Researcher: An arginine on one of the target's helices meets both greasy and acidic side chains of the starting nanobody. The target is an AsnC/Lrp ligand binding domain-containing transcription regulator from Streptomyces albiflavescens, possibly just one domain of it.

Target: MRQLEEAGVIRGYRELIDPATVGRSLRVFAGVRLMRHTRANVVAFERGVTQLPEVVACHHITGNFAYLLQVEVADLPAYEDFHANQLASLPGVATVTSYVTMKTLSADPT

Starting nanobody: QVQLVESGGGLVQAGGSLRLSCAASGSISSNDILGWYRQAPGKQRELVAAIFDKHETEYADSVKGRFTLSRDNAKNTVYLQMNSLKPEDTAVYYCNVFRGISYWGQGTQVTVSS

Structure prediction before any mutation:
Amino acid sequence: MRQLEEAGVIRGYRELIDPATVGRSLRVFAGVRLMRHTRANVVAFERGVTQLPEVVACHHITGNFAYLLQVEVADLPAYEDFHANQLASLPGVATVTSYVTMKTLSADPT
Amino acid sequence: QVQLVESGGGLVQAGGSLRLSCAASGSISSNDILGWYRQAPGKQRELVAAIFDKHETEYADSVKGRFTLSRDNAKNTVYLQMNSLKPEDTAVYYCNVFRGISYWGQGTQVTVSS
């Protein structure tokens, strides 16, 4: 079936799903500092963050933050609720610094 | 929704022991992260002890060897056995259950006199 391959639509189908259609139109990057960089805080945090489906990626990074989270939620009020009740309450967390996406300049529509 | 009730706090002399209990209003799951935090006046809240996956425990360095965290899933209760207490252990102790969101108890005061 050459027409399906030539359309290219099949290969890009998942990439064209608008995050807004699944309630995830707002992307926030969150820098996390732990209370202390100790085994207790690291283990507690990492176990906790795996329970949050809004966190689509969690990176252990160098620099002033221990972790950088990629968070996807419906809108800013949803992020406020998520931040106050779930992010800030993660085990071992001292602070969360949020970087709300204002504009994405990528040509990739995902 | 989980409600938590702490008990067992009080005044104790240095070197003494206390056992804190935290009763939960619902079933405690193996995926729950159970812990005790404390906050002394003018200080930030700190993690004292946490238990995961039934048996895996972690403790703050300042309490290792003196405090023991345990759970009784049949009674939906978490315990913190505190031995060899020191004046710097004086704080309000809070039970916490993390299940995607944190549930906190009301806190119980522990005061260790010198």

How do they fit together?

Modeller: All the complexes here are models, so every binding outcome is a prediction rather than a measurement. Numbering runs sequentially along each chain, with no antibody scheme. That arginine is the target's Arg47, and its helical stretch, from Arg39 to Gln51, faces the nanobody's CDR1 and CDR2. CDR3 reaches from target Gln51 across to Asn85, Gln86, Ser89 and the loop carrying Leu90 and Pro91.

Researcher: The first trial is G100Y, in CDR3. What does it do?

Modeller: The binder's Gly100 hydrogen-bonds through its backbone to target Gln51 and Gln86. The mutation is strongly disfavored by the calculation. No reliable binding arrangement emerges, so there are no new contacts to explain why.

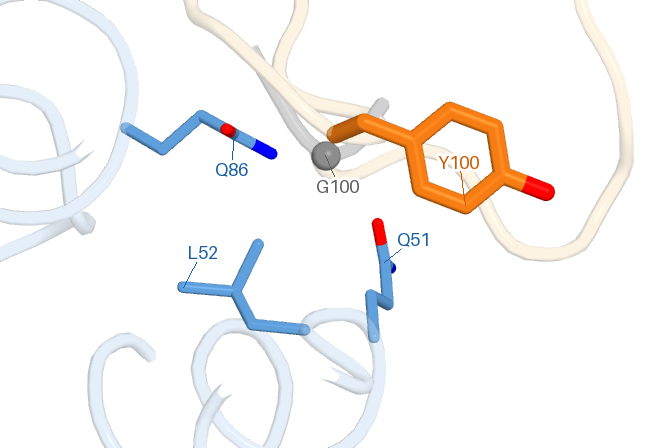
G100Y overlaid on the earlier pose near target Gln51, Leu52 and Gln86, with the old residue gray, the new one orange and target residues blue. Here and below, any dashes link polar atoms that lie close in one sampled model; the text goes by what most predictions agree on, which may be fewer bonds.

Researcher: What about I33P, in CDR1?

Modeller: Ile33 rests against the target's Arg47 and Pro91. Proline is predicted to destabilize the complex greatly, and the docking becomes uncertain. Its ring reaches less far and restricts the backbone, and either could matter.

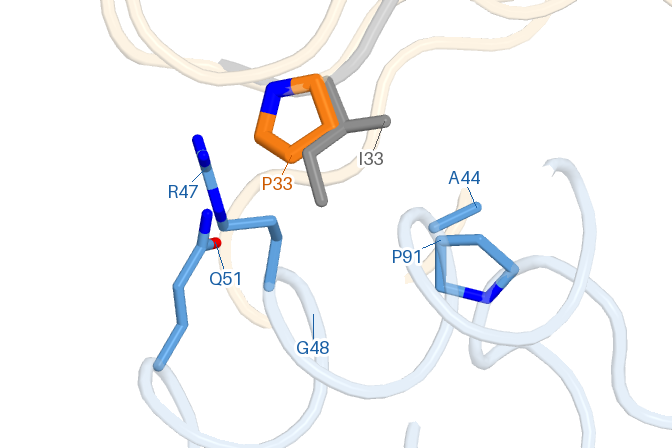
I33P overlaid on the earlier pose beside target Arg47 and Pro91.

Researcher: And R99K, in CDR3?

Modeller: Arg99 only grazes target Gln51. The modelled interaction gets weaker with lysine. Lys99 makes no lasting contact, and neighboring Gly100 loses its backbone bond to Gln51, so arginine may help indirectly by supporting the loop.

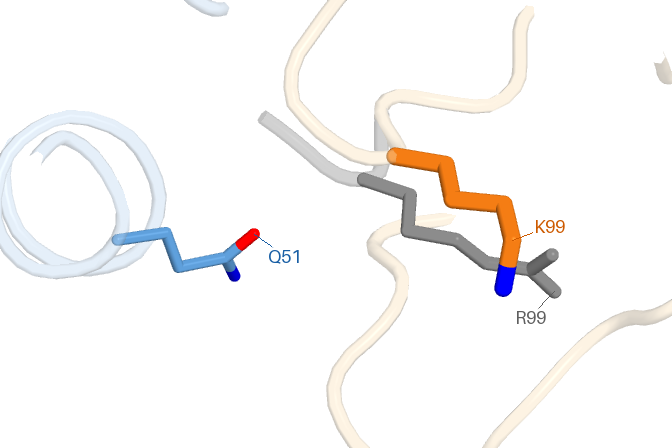
R99K beside target Gln51.

Researcher: What if G100Y is paired with E58D, in CDR2?

Modeller: Glu58 lies against target Arg39, Ala40 and Val43 and forms a salt bridge with Arg39, while Gly100 bonds to Gln51 and Gln86. The pair is computed to be very unfavorable, with no dependable pose. G100Y alone does the same, so this says little about aspartate. The starting design remains the current lead.

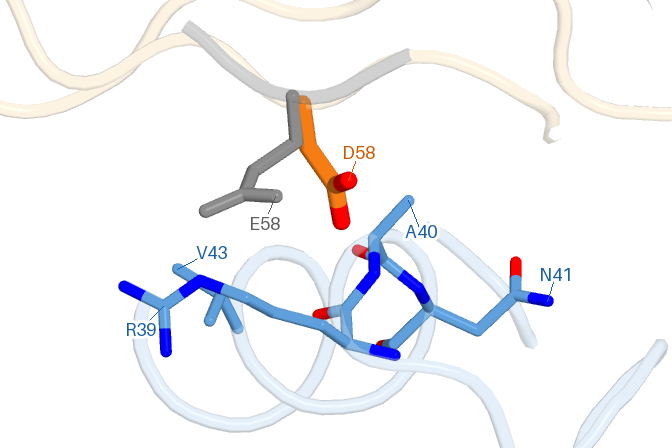
E58D overlaid on the earlier pose near target Arg39, Ala40 and Val43.

Researcher: How do E56Q and E58V fare together?

Modeller: Both CDR2 glutamates form salt bridges, Glu56 with target Arg47 and Glu58 with Arg39. Replacing them is favored by the calculation, and this variant becomes the current lead. Gln56 has no persistent contact, while Val58 sits against target Ala40 and Val43. The binder's Asp53 now packs against Arg47, though its Phe52 leaves target Ala44. Exposed salt bridges often contribute little, and valine plausibly suits that small hydrophobic patch, but neither mutation can be credited separately.

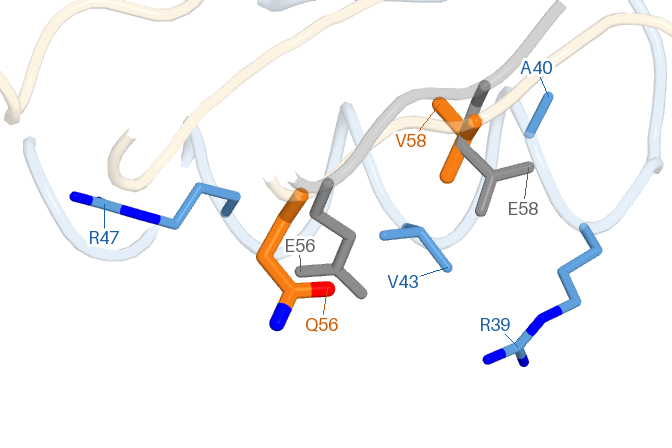
E56Q and E58V with target Arg39, Ala40, Val43 and Arg47.

Researcher: Staying in CDR2, what does D53N do?

Modeller: Asp53 both packs against target Arg47 and forms a salt bridge with it. The modelled interaction gets much weaker. Asn53 keeps only a hydrogen bond to the arginine. Since the side chains are nearly the same shape, the charge probably matters, perhaps especially with Glu56 gone.

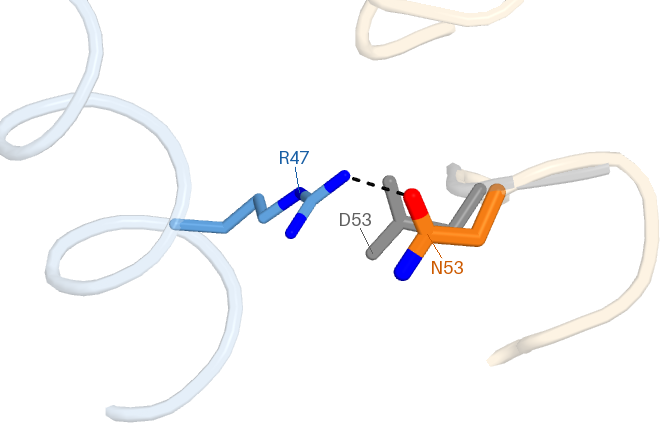
D53N beside target Arg47.

Researcher: What happens with I101R, in CDR3?

Modeller: Ile101 leans on target Asn85. Arginine is predicted to stabilize the complex, and it joins the current lead. It still leans on Asn85, and the binder's Gly100 regains a backbone bond to Gln86 that the preceding lead lacks. A long side chain with a polar tip may suit this polar edge better than isoleucine does.

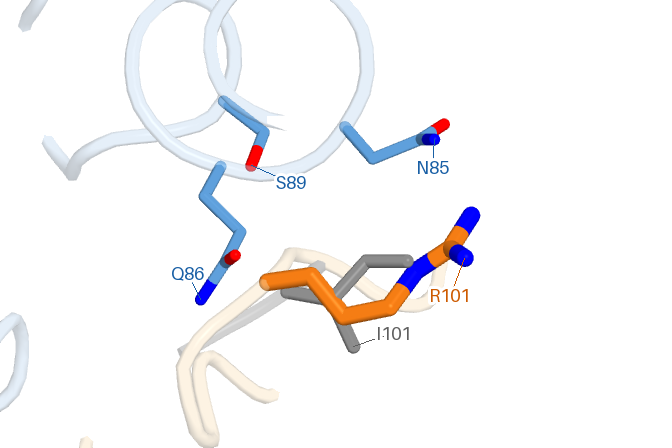
I101R near target Asn85, Gln86 and Ser89.

Researcher: And next door, S102V?

Modeller: Ser102 nestles against target Ser89, with hydrogen bonds involving the backbone of each residue. Valine is computed to be highly unfavorable, and the binder finds no convincing placement. Losing the hydroxyl and adding a branched side chain probably spoils that close polar fit.

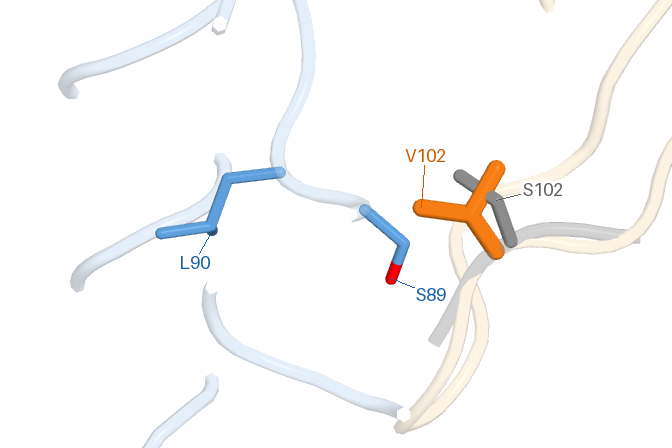
S102V overlaid on the earlier pose near target Ser89 and Leu90.

Researcher: What comes of F98I, also in CDR3?

Modeller: Phe98 spans the target's Gly48, Gln51, Ser89, Leu90 and Pro91. The calculation strongly disfavors isoleucine. It keeps Gly48, Gln51 and Pro91 but misses Ser89 and Leu90, and the binder shifts, its framework Tyr37 moving from target Met35 and Gly92 to Ser89. The broad ring seems to bridge the helix and loop in a way isoleucine cannot.

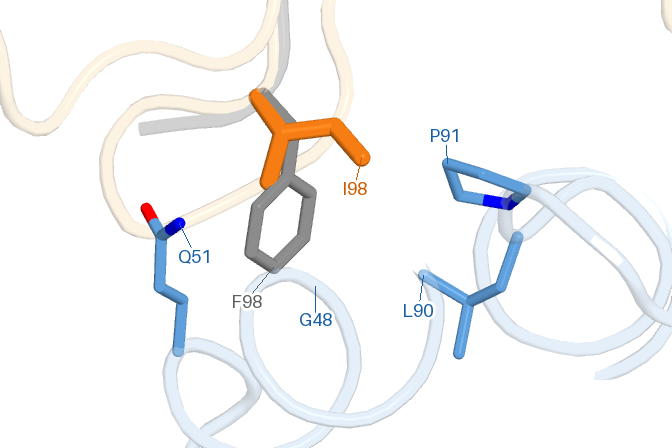
F98I near target Gly48, Gln51, Leu90 and Pro91, with the old binder overlaid on the new pose.

Researcher: How about S102H?

Modeller: This again replaces the serine bonded to target Ser89, and the modelled interaction gets far weaker. His102 still touches Ser89 but directs its hydrogen bonds to Gln86. The binder moves, and its Asn31 loses a backbone bond to target Gln51. Being polar is apparently insufficient here, and size probably counts too.

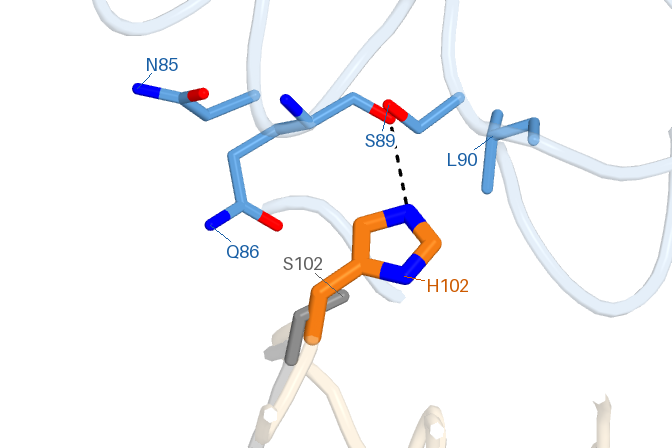
S102H near target Gln86 and Ser89, with the old binder overlaid on the new pose.

Researcher: What does F98M give?

Modeller: It replaces the ring between target Gly48 and the Leu90 loop with a flexible chain, which is predicted to destabilize the complex severely. Met98 reaches target Gly48, Gln51, Leu52 and Leu90 but loses Ser89 and Pro91. The pose changes, again pulling binder Tyr37 off Met35 and Gly92. Hydrophobicity without the flat shape seems inadequate.

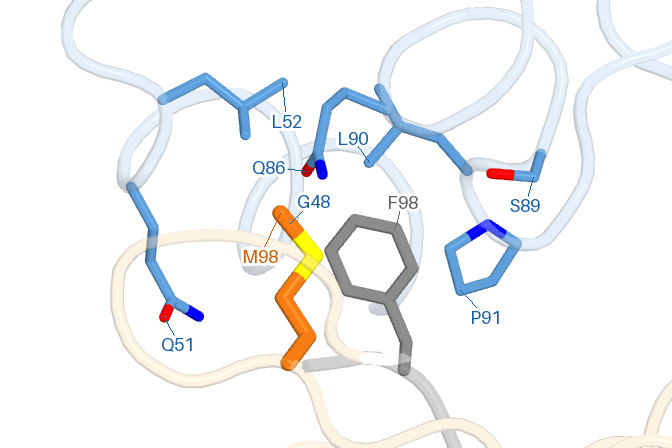
F98M among target Gly48, Gln51, Leu52, Ser89, Leu90 and Pro91.

Researcher: How does R99K behave on the current lead?

Modeller: Arg99 still just brushes target Gln51. Lysine is again computed to be unfavorable and has no stable target contact. No other contact is lost this time, so the interface contacts don't explain the preference for arginine.

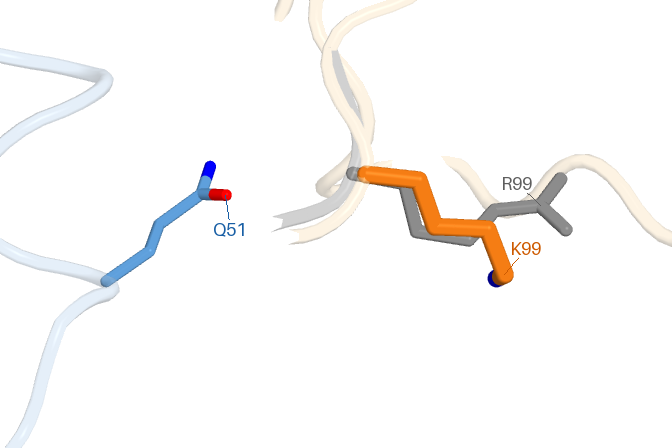
R99K next to target Gln51.

Researcher: What about N31W, in CDR1, with F98H?

Modeller: Asn31 makes a backbone hydrogen bond to target Gln51, and Phe98 covers the surface from Gly48 to Pro91. Together the mutations are heavily disfavored by the calculation, leaving no trustworthy pose. Histidine is smaller and more polar than phenylalanine, and tryptophan adds bulk, but their effects cannot be separated.

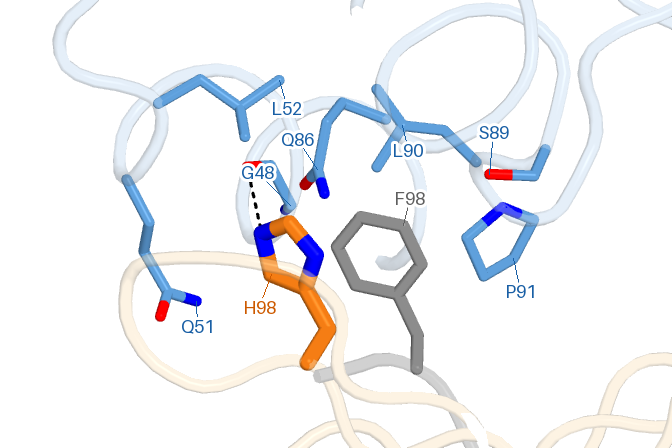
F98H near target Gly48, Gln51, Leu90 and Pro91.

Researcher: And F98L with S102N?

Modeller: Both original residues touch target Ser89, with Phe98 also covering Gly48, Gln51, Leu90 and Pro91. The modelled interaction gets much weaker. Leu98 retains only Gly48, and Asn102 bonds to Gln86 instead. In the displaced pose, binder Arg101 gains a salt bridge to target Glu54, but Ile33 loses target Pro91. Either mutation could be responsible, as both positions also resist other replacements. The current lead still carries E56Q, E58V and I101R.

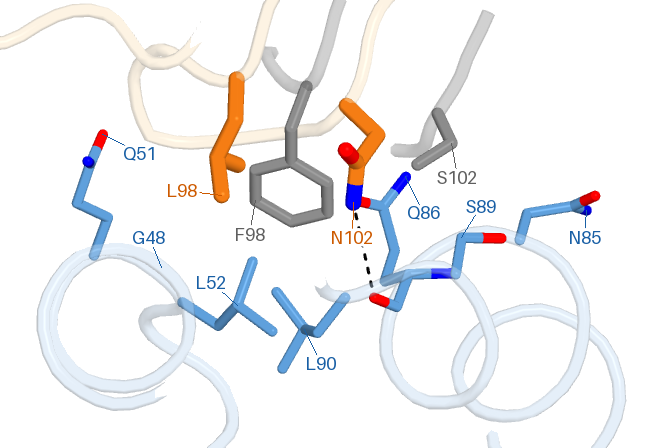
F98L and S102N near target Gly48, Gln51, Gln86 and Ser89.

Researcher: What does G100Y do in this background?

Modeller: Gly100 has its backbone bonds to target Gln51 and Gln86. Here tyrosine is predicted to stabilize the complex, and it enters the current lead. Tyr100 keeps those bonds, lies against target Leu52, Glu54 and Gln86, and hydrogen-bonds to Glu54. Its ring and hydroxyl likely exploit a surface that glycine leaves uncovered. The same mutation is strongly disfavored in the starting design, so its benefit seems to depend on the changes at 56, 58 or 101, though the contacts don't show how.

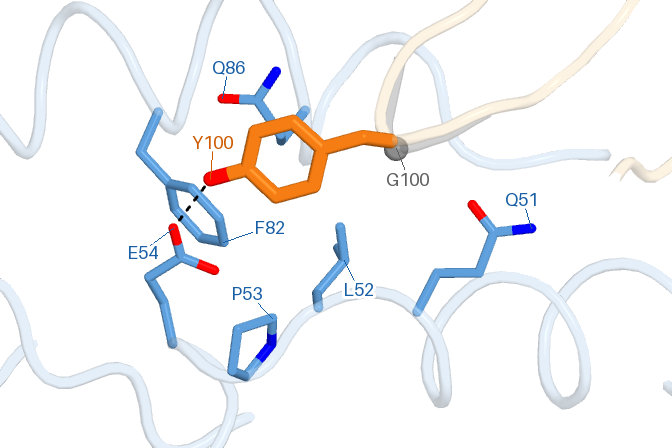
G100Y with target Gln51, Leu52, Glu54 and Gln86.

Researcher: Back in CDR2, what about V58F?

Modeller: Val58 sits on target Ala40 and Val43. Phenylalanine is computed to be very unfavorable. It keeps those contacts and adds Arg39, but the binder's Leu47 comes off target Ala40, its Asn31 loses a hydrogen bond to target Arg47, and its Tyr37 loses one to Gly92. The larger ring may prevent the neighboring residues from seating properly.

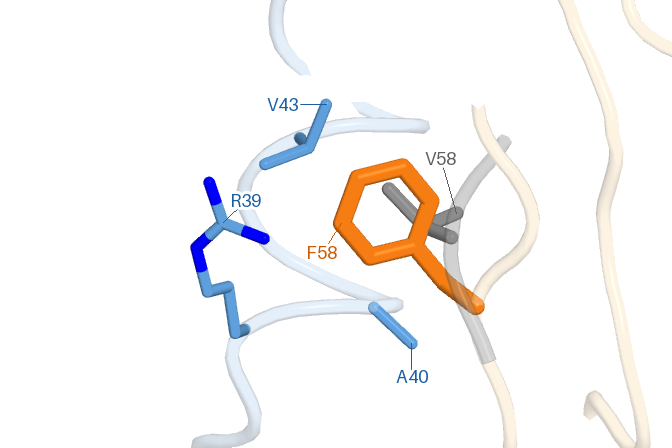
V58F against target Arg39, Ala40 and Val43.

Researcher: What is the effect of I33L?

Modeller: Ile33 lies against target Arg47 and Pro91. Moving its branch point is disfavored by the calculation. Leu33 keeps Pro91 but trades Arg47 for Ala44. Binder Asn31 now bonds to Arg47 through its backbone instead, and Tyr37 loses target Met35 and Gly92. Isoleucine's particular shape seems to fit this gap better.

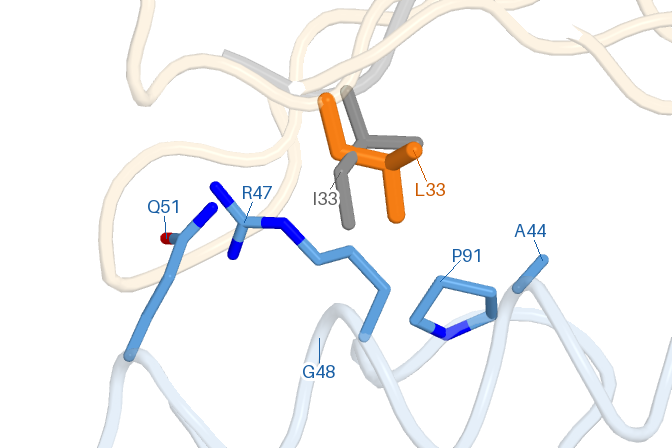
I33L near target Ala44, Arg47 and Pro91.

Researcher: And I33L combined with D53A?

Modeller: Ile33 and Asp53 both pack against target Arg47, and Asp53 supplies the salt bridge. The combination is predicted to destabilize the complex greatly. Leu33 touches only Pro91, Ala53 scarcely reaches Arg47, and binder Asn31 loses its bond to that arginine. The penalty exceeds that of I33L alone, which, like D53N, points to the value of the carboxylate.

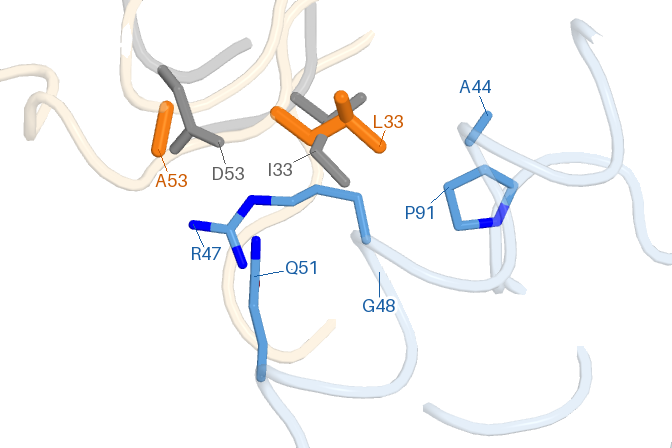
I33L and D53A near target Arg47 and Pro91.

Researcher: Which design comes out best overall?

Modeller: The one carrying E56Q, E58V, G100Y and I101R. Its predicted interaction is far stronger than the starting design's, and its interface is modelled with confidence.

Final nanobody: QVQLVESGGGLVQAGGSLRLSCAASGSISSNDILGWYRQAPGKQRELVAAIFDKHQTVYADSVKGRFTLSRDNAKNTVYLQMNSLKPEDTAVYYCNVFRYRSYWGQGTQVTVSS

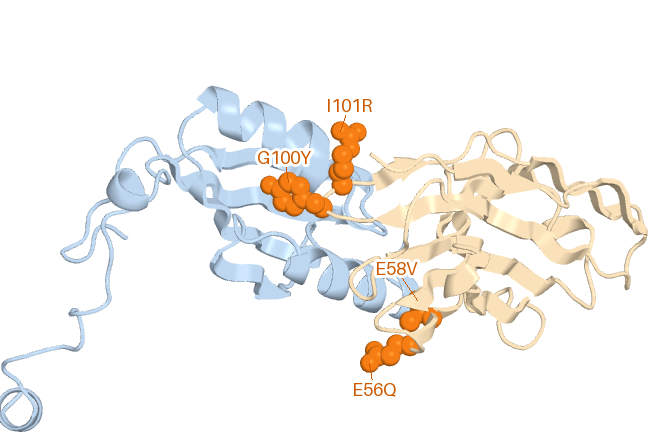
The final complex, with the target pale blue, the binder pale orange and side chains that differ from the start as orange spheres.

Researcher: So what does this target want from a binder?

Modeller: The predictions favor surrounding target Arg47 with a negative charge at binder position 53, isoleucine at 33, and the contacts of Asn31 and Phe52. They favor phenylalanine at 98, bridging target Gly48 and Gln51 to Leu90 and Pro91, and a small serine at 102 against target Ser89. Framework Tyr37 and Leu47 extend the interface to target Met35, Gly92, Ala40 and Asn41.

Around that core, they favor compact valine at 58 over target Ala40 and Val43, paired with glutamine at 56, and arginine at 101 by target Asn85, to which it hydrogen-bonds in the final model. With those in place, tyrosine at 100 is favored for reaching target Leu52 and Glu54.

The calculations argue against neutralizing 53, reshaping 33, using aliphatic side chains at 98, enlarging 102, or putting phenylalanine at 58 or lysine at 99. A new contact is not predicted to help when the established ones are lost along the way.